The target is an acyl carrier protein from Actinomycetes.

Target sequence: MSERVPTSTRDEVRQRILDWLGEELGDPHITGADNFLELGGHSMMAIELKTRIAREYGLSIGLADLFQRSISVAVARAEDGKATV

Starting nanobody (both chains numbered sequentially): QVQLQESGGGLVQAGGSLRLSCAASGRTSSLNIVGWFRQAPGKEREFVAAVRFIKDRTYYADSVKGRFTISRDNAKNTVFLQMNSLKPEDTAVYYCAGQERGGNLRKAESYDYWGKGTQVTVSS

The predicted pose of the binder on its target:
Amino acid sequence: MSERVPTSTRDEVRQRILDWLGEELGDPHITGADNFLELGGHSMMAIELKTRIAREYGLSIGLADLFQRSISVAVARAEDGKATV
Amino acid sequence: QVQLQESGGGLVQAGGSLRLSCAASGRTSSLNIVGWFRQAPGKEREFVAAVRFIKDRTYYADSVKGRFTISRDNAKNTVFLQMNSLKPEDTAVYYCAGQERGGNLRKAESYDYWGKGTQVTVSS
């Protein structure tokens, strides 16, 4: 319970990802409804995104979720800070 | 490997229209984006328009919004650039480019394949 990341932090993470991807892809139209792979994302970008979010926010985004789901759903399903290794 | 070939360039009076075609061959299923860039003499190659193949989302440079339209054919092997209301400052060599690895769709450095270009000249 006390280790759970609040909903407002997940909203911040989603927006951070959208801003980062918009810059990396030159695409101002990205939304949380978009899928990472459909936007032209690839493994190196996914690893960097996962690493950055874990370090900055303590959330572990699943790569399978990132590839298979919308950005919003992948963030909502991300596990709190204990998931690696 | 992908080959891109532009066609449809030419001389046109200001206010006129041209339609450029970009025919893709080879491993075309590996492309994610096709874009158009242009280069006037003495200038750097600049972004004009692009289409992202998933969902056919389109993107335009501010200087061409409302005048140029990018589209794909039903077979998805040809990308078109419809250029309306042409101005002398649109005079350039127009290049079709393809991106397969992702990256900034507005930056020429992010594109993996390039056509040889087609000249568009807009006279006053």

All structures and binding outcomes here were computed, not measured.

## Trial 1

The substitutions were R52→F + I54→F + G102→N. In the binder's CDR2, R52 formed a salt bridge with target D27, lay against L39 and hydrogen-bonded to its backbone, while I54 rested on target E38. G102, in CDR3, grazed target G40 and H42. Predicted binding was much weaker, with no reliable placement on the target. Phenylalanine cannot reproduce arginine's polar bonds, although any of the three changes could have contributed.

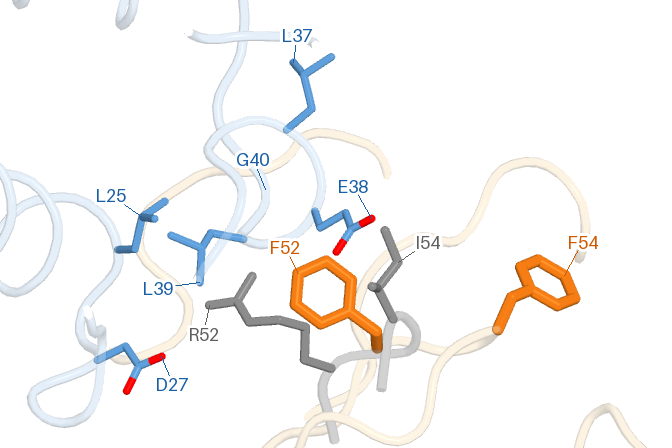
R52→F and I54→F near target D27, E38 and L39, with old side chains gray, new ones orange and target residues blue. Only one of the repeated predictions is pictured each time, with dashes for its possible hydrogen bonds; the text follows the consensus of the predictions, so the two can differ.

## Trial 2

R106→L + A108→P altered CDR3, where R106 hydrogen-bonded to the backbone of target G26 and A108 made no regular contact. Predicted binding stayed about the same, and the starting sequence remained the working design. L106 lay against G26 and P108 stayed clear of the target, suggesting that the hydrogen bond was dispensable.

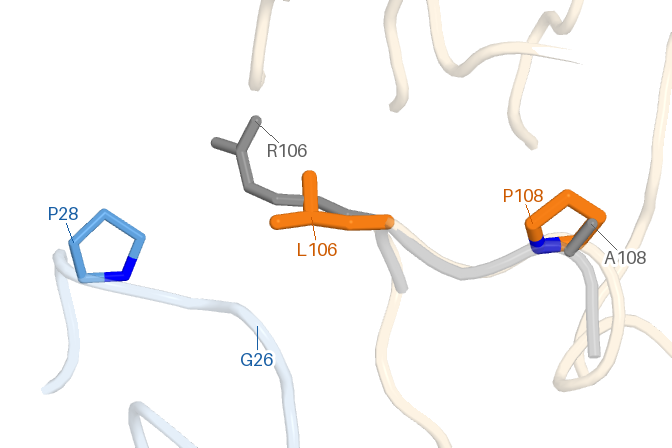
R106→L and A108→P, with target G26 and P28.

## Trial 3

This trial combined I54→L + G102→V + L105→K. I54 touched target E38, and G102 brushed G40 and H42. L105, in CDR3, shared a backbone hydrogen bond with target L25 and covered G26 and D27. The variant was predicted to bind far more weakly and could not be positioned reliably. Crowding at 102 or a poorer fit at 105 was plausible, but neither was isolated.

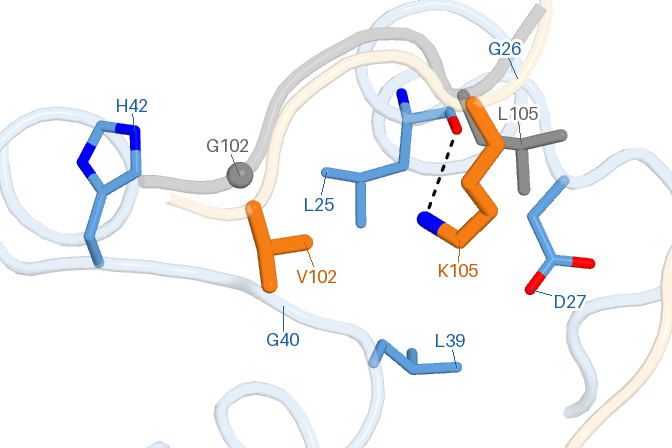
L105→K and G102→V near target L25, G26, D27, G40 and H42.

## Trial 4

R52→A + Y59→I replaced two CDR2 residues that engaged target D27, R52 by a salt bridge and Y59 by a hydrogen bond. They also touched target L39 and H29, respectively. Predicted binding became much weaker, and the binding arrangement was uncertain. Neither new side chain can hydrogen-bond to a carboxylate, which probably deprived D27 of important partners.

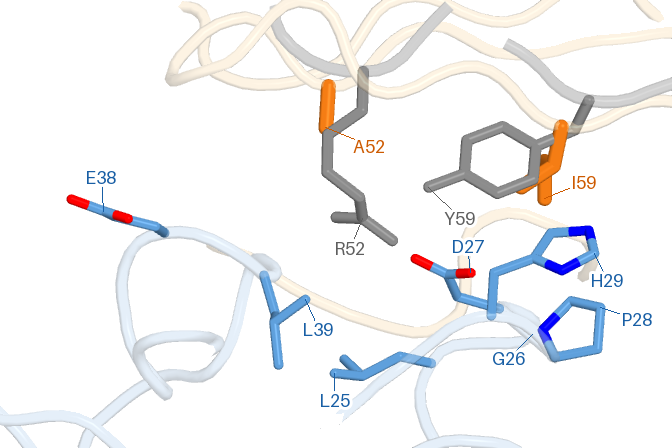
Y59→I and R52→A beside target D27, H29 and L39.

## Trial 5

I33→L + F53→V + S110→E changed one residue in each CDR, none in regular contact with the target. Predicted binding was stronger, and the variant became the working design. The new residues also stayed off the target, and binder K55 lost its salt bridge with target D34. These contacts did not explain the gain, which may have come from altered loop shape.

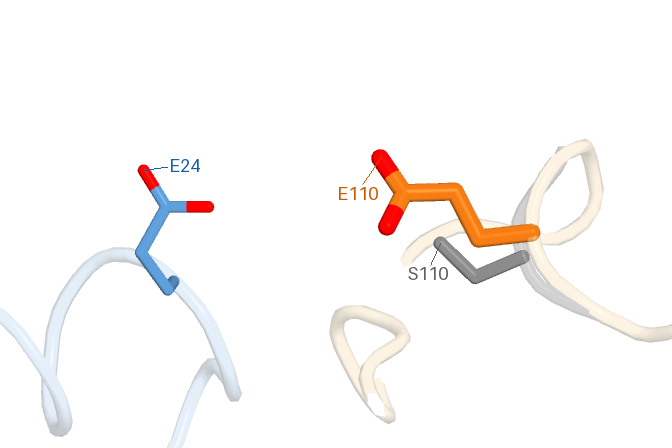
S110→E, with target E24.

## Trial 6

R101→T + L105→I + R106→G fell within CDR3. R101 lay against target H42 and hydrogen-bonded to the backbones of L37 and G41. L105 and R106 held the target's L25–D27 stretch. The prediction was for weaker binding. T101 kept only the H42 contact, and G106 no longer engaged the target. I105 retained its backbone bond but touched L25 in place of G26. Lost hydrogen bonds and shifted packing could both have mattered.

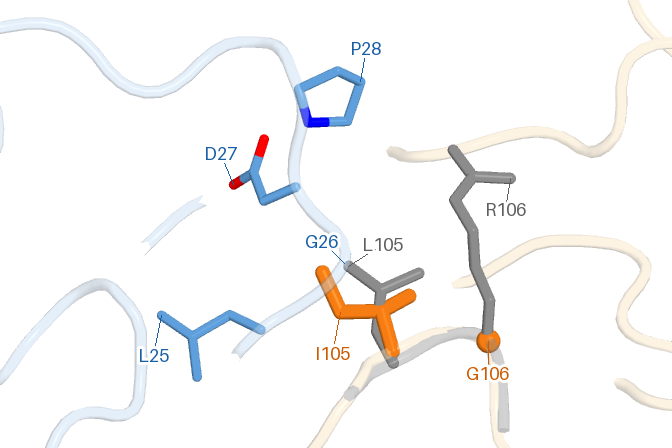
L105→I and R106→G along target L25 to P28.

## Trial 7

L105→H alone replaced the leucine that covered target G26 and D27 and bonded, backbone to backbone, with L25. Predicted binding weakened. Histidine still touched G26 and D27 and hydrogen-bonded to the L25 backbone. However, the backbone bond to target G40 moved from binder G102 to G103, and N104 lost its bond to target E23. The polar ring apparently disturbed the seating of CDR3.

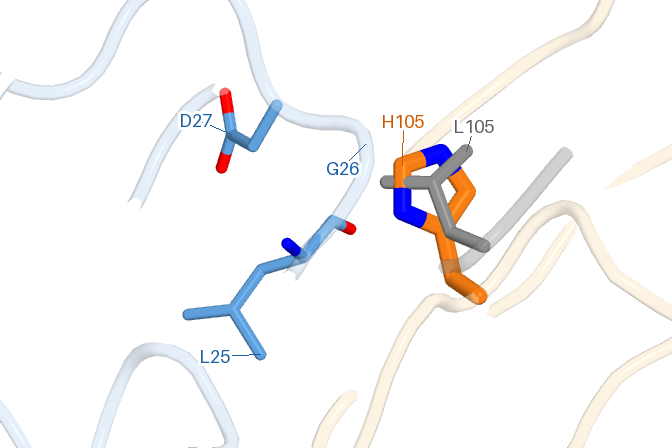
L105→H beside target L25, G26 and D27.

## Trial 8

The substitutions were R57→N + G103→E + R106→F. In the working design, R57 of CDR2 formed salt bridges with target D27 and D34 and bonded to the H29 backbone. G103 skimmed target E24 and L25, and R106 bonded to G26. Much weaker binding was predicted, without a dependable model of the complex. Removing two positive charges and adding a negative one probably suited this acidic surface poorly.

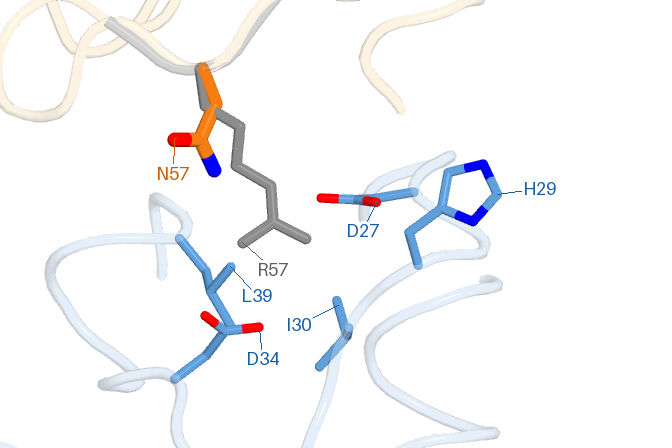
R57→N laid onto the earlier design's pose, near target D27, H29 and D34.

## Trial 9

G102→F added a large ring where the glycine backbone hydrogen-bonded to that of target G40. Predicted binding was far weaker. F102 lay against target G40, G41 and H42, but the backbone bond was gone. Glycine, having no side chain, probably allowed a close approach that extra packing could not replace.

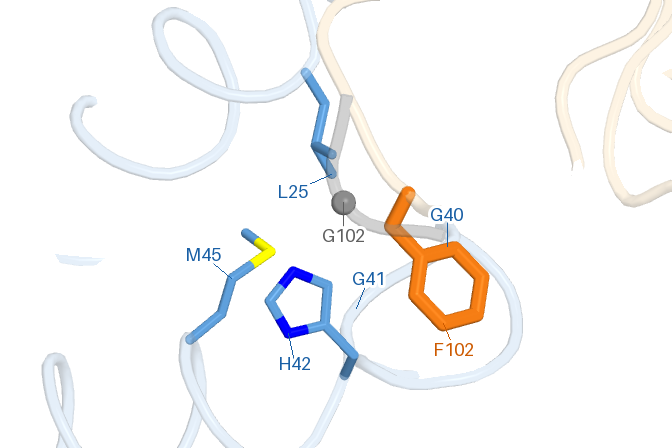
G102→F near target G40, G41 and H42.

## Trial 10

G103→A added a methyl group to a residue that only lightly touched target E24 and L25. The variant had stronger predicted binding and was adopted as the working design. Alanine's contacts were just as light, so they did not explain the improvement. It allows fewer backbone conformations than glycine and may have steadied CDR3 in its bound shape.

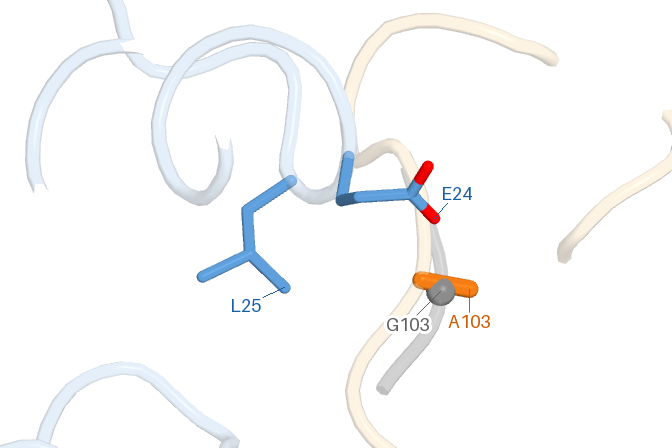
G103→A beside target E24 and L25.

## Trial 11

Y59→G + G102→P replaced the tyrosine that touched and hydrogen-bonded to target D27, and the glycine bonded to target G40. Predicted binding weakened sharply. G59 lost contact, while P102 touched target H42 but made no bond to G40, consistent with proline's lack of a backbone NH. New hydrogen bonds elsewhere, including binder K65 to target H29, evidently did not compensate.

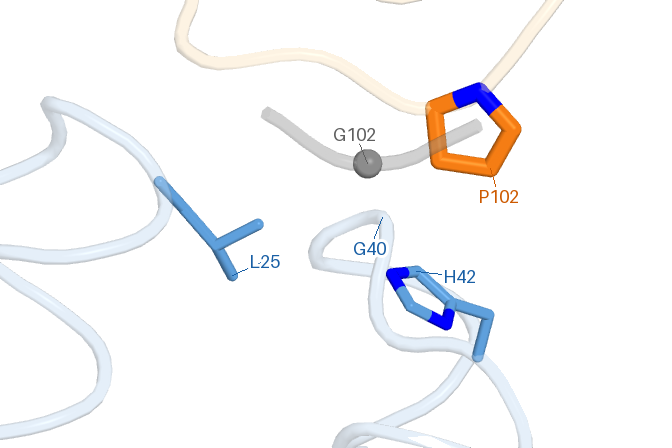
G102→P near target L25, G40 and H42.

## Trial 12

V53→L + E110→G revisited two positions without regular target contacts. Binding was predicted to be stronger, and both substitutions entered the working design. Neither new residue engaged the target, but binder N32 came to rest on target G40, and R52 gained a salt bridge to D27 as R57 lost its own. The K55 bridge to target E38 and the N104 bond to target E23 also disappeared. The benefit was probably indirect, perhaps from repositioned loops or from removing a negative charge from a binder facing an acidic site.

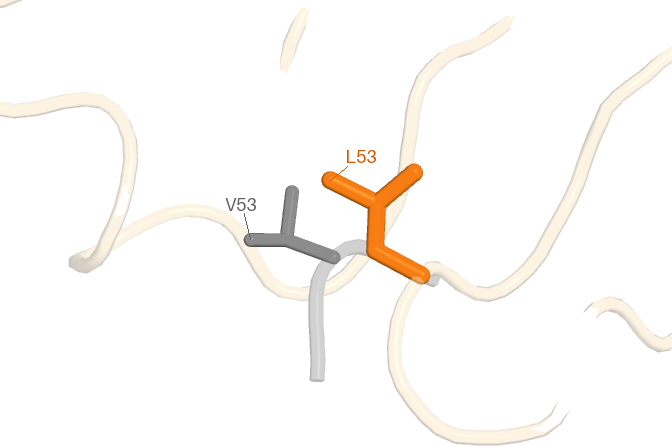
V53→L, with no target residue close enough to be drawn.

## Trial 13

In I54→F + A103→Y + L105→V, the original residues touched target E38, the edge of E24 and L25, and the L25–D27 stretch, respectively. Predicted binding was much weaker. F54 left E38, Y103 added no contact, and V105 kept its backbone bond but no longer covered G26 and D27. Binder R57 also displaced R52 as the salt-bridge partner of D27. Lost packing was a likely cause, though no single substitution could be blamed.

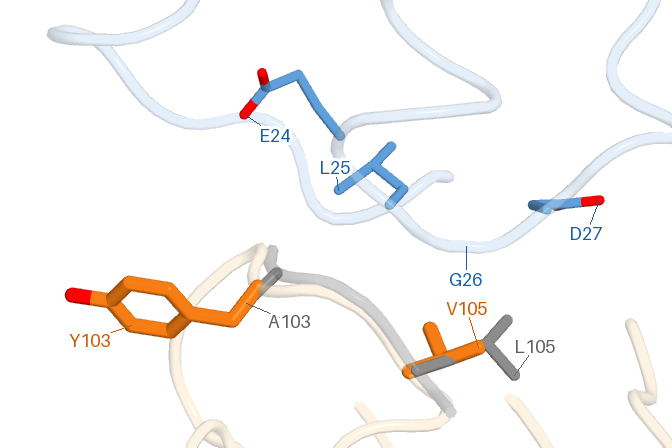
L105→V and A103→Y along target E24 to D27.

## Trial 14

The substitutions were T58→S + Y59→F + G102→S. T58, in CDR2, grazed target H29, and Y59 lay against D27 and H29 and hydrogen-bonded to D27. The G102 backbone bonded to target G40 and H42. Modest as these changes were, predicted binding was far weaker and the binder's placement unreliable. Losing the tyrosine hydroxyl, adding a side chain at 102, or both may have been responsible.

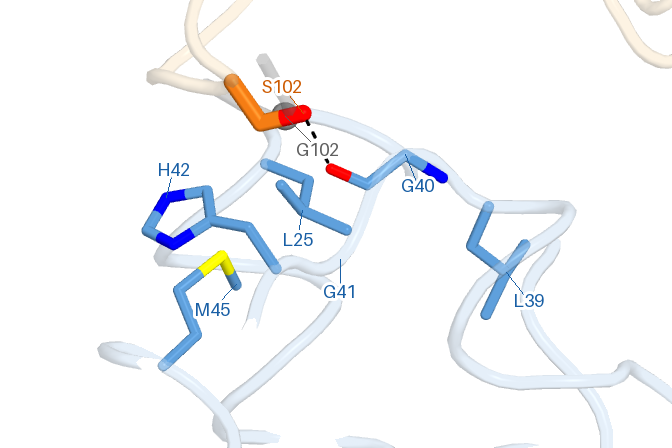
G102→S near target G40, G41 and H42.

## Trial 15

L105→T put a shorter, polar residue where leucine bonded to the backbone of target L25 and covered G26 and D27. Weaker binding was predicted. Threonine kept that bond and added hydrogen bonds to the L25 and G26 backbones, but lost the packing. Binder R52 also gave up its D27 salt bridge to R57. As with histidine, the result suggested that leucine's shape and nonpolar surface suited this site better than polar groups did.

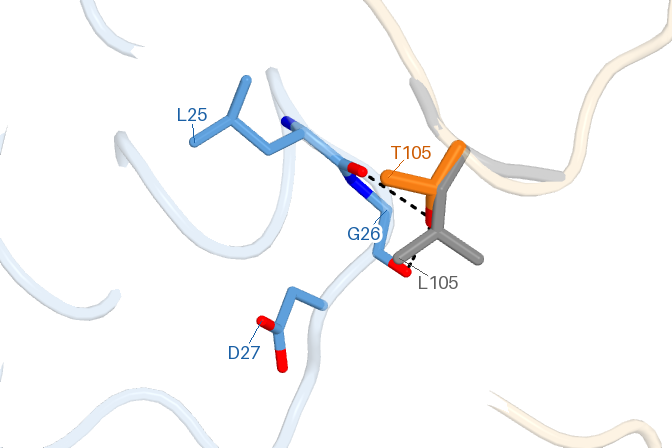
L105→T beside target L25, G26 and D27.

## Trial 16

A103→W + N104→W placed adjacent tryptophans in CDR3. A103 had skimmed target E24 and L25, while N104 shared a backbone hydrogen bond with E24 and rested on L25. Predicted binding was much weaker, and no credible complex emerged. Two bulky rings probably could not fit where the chains' backbones approached so closely.

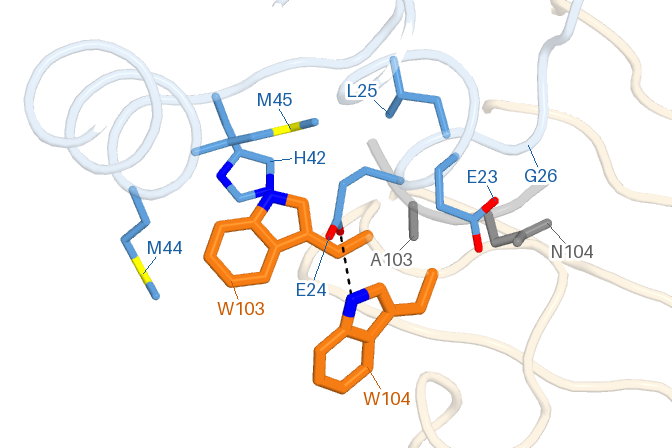
A103→W and N104→W near target E24, L25, H42 and M44.

## Trial 17

R106→L, this time alone, replaced the arginine that hydrogen-bonded to the backbone of target G26. Predicted binding was essentially unchanged, and the working design kept R106. Leucine only brushed G26. In agreement with trial 2, neither the charge nor the hydrogen bond appeared to contribute much.

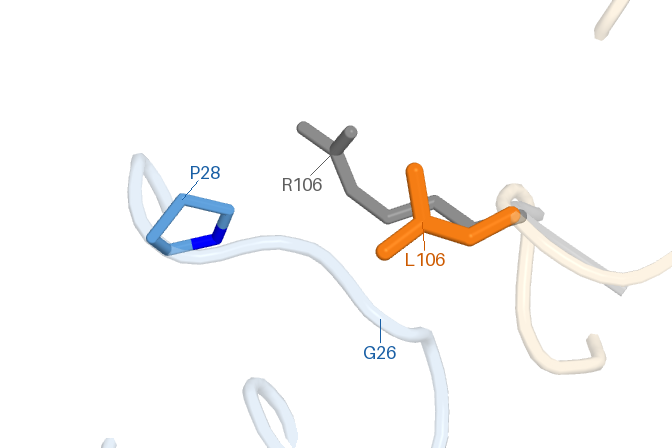
R106→L, with target G26 and P28.

## Trial 18

R52→S shortened the side chain that formed a salt bridge with target D27, lay against L39 and bonded to its backbone. This one substitution made predicted binding far weaker and left the binder without a well-defined position. Serine is uncharged and presumably too short to span D27 and L39, which pointed to R52 as an anchor.

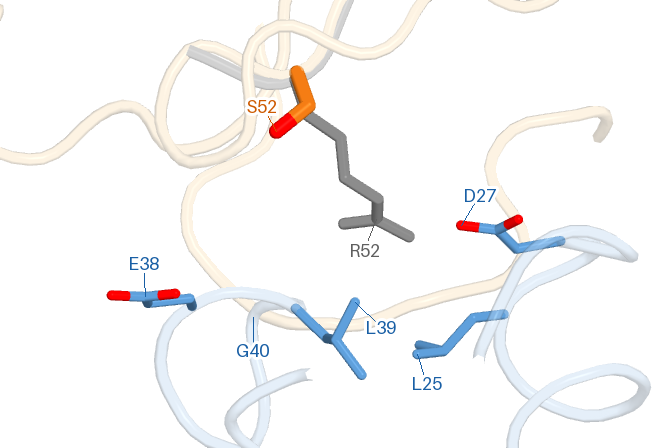
R52→S laid onto the earlier design's pose, near target D27 and L39.

## Trial 19

R52→K + Y59→T + G102→R replaced two partners of target D27 and the glycine bonded to target G40 and H42. The variant was predicted to bind much more weakly, with no trustworthy placement. Lysine keeps the charge but offers fewer hydrogen bonds, threonine lacks tyrosine's reach, and arginine probably crowded position 102. Their separate effects were not resolved.

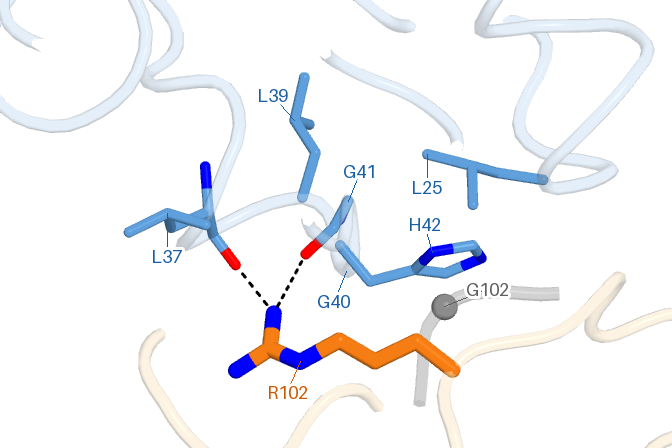
G102→R near target L39, G40 and H42.

## The resulting design

The best design came from trial 12 and differed from the start by I33→L + F53→L + G103→A + S110→G. Its predicted binding was far stronger than that of the starting nanobody, with a moderately confident interface.

Final sequence: QVQLQESGGGLVQAGGSLRLSCAASGRTSSLNLVGWFRQAPGKEREFVAAVRLIKDRTYYADSVKGRFTISRDNAKNTVFLQMNSLKPEDTAVYYCAGQERGANLRKAEGYDYWGKGTQVTVSS

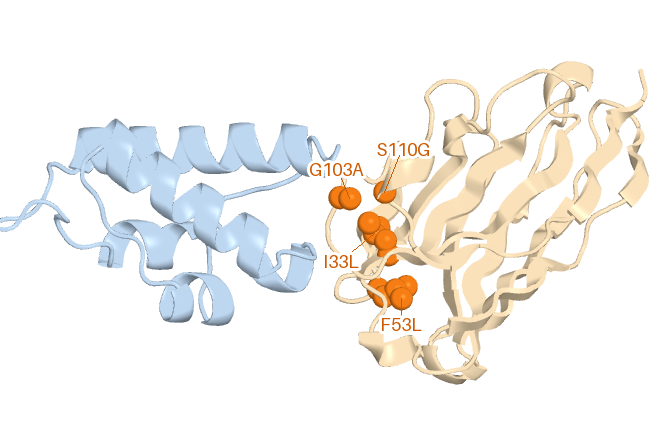
The final complex, with the target pale blue, the binder pale orange and side chains that differ from the start as orange spheres.

## What the predictions favor

The predictions favored positive charges and hydrogen-bond donors in CDR2, facing the target's acidic residues. Binder R52, spanning target D27 and L39, had the clearest support. Y59 also bonded to D27, K55 and R57 paired with target D34, and I54 rested on target E38, but none of these was tested alone.

In CDR3, the predictions favored close backbone contact: glycine at 102 against target G40 and H42, alanine over glycine at 103, and leucine at 105 across target G26 and D27. Binder R101 bonded to target H42 and N104 to the E24 backbone, while position 106 accepted arginine or leucine.

Predicted binding was weaker in every variant that replaced R52, Y59, G102 or L105, or put a large residue at 103, although many carried several substitutions. The gains came from positions with little or no target contact, so the predictions favored preserving the anchors and adjusting the loop residues around them.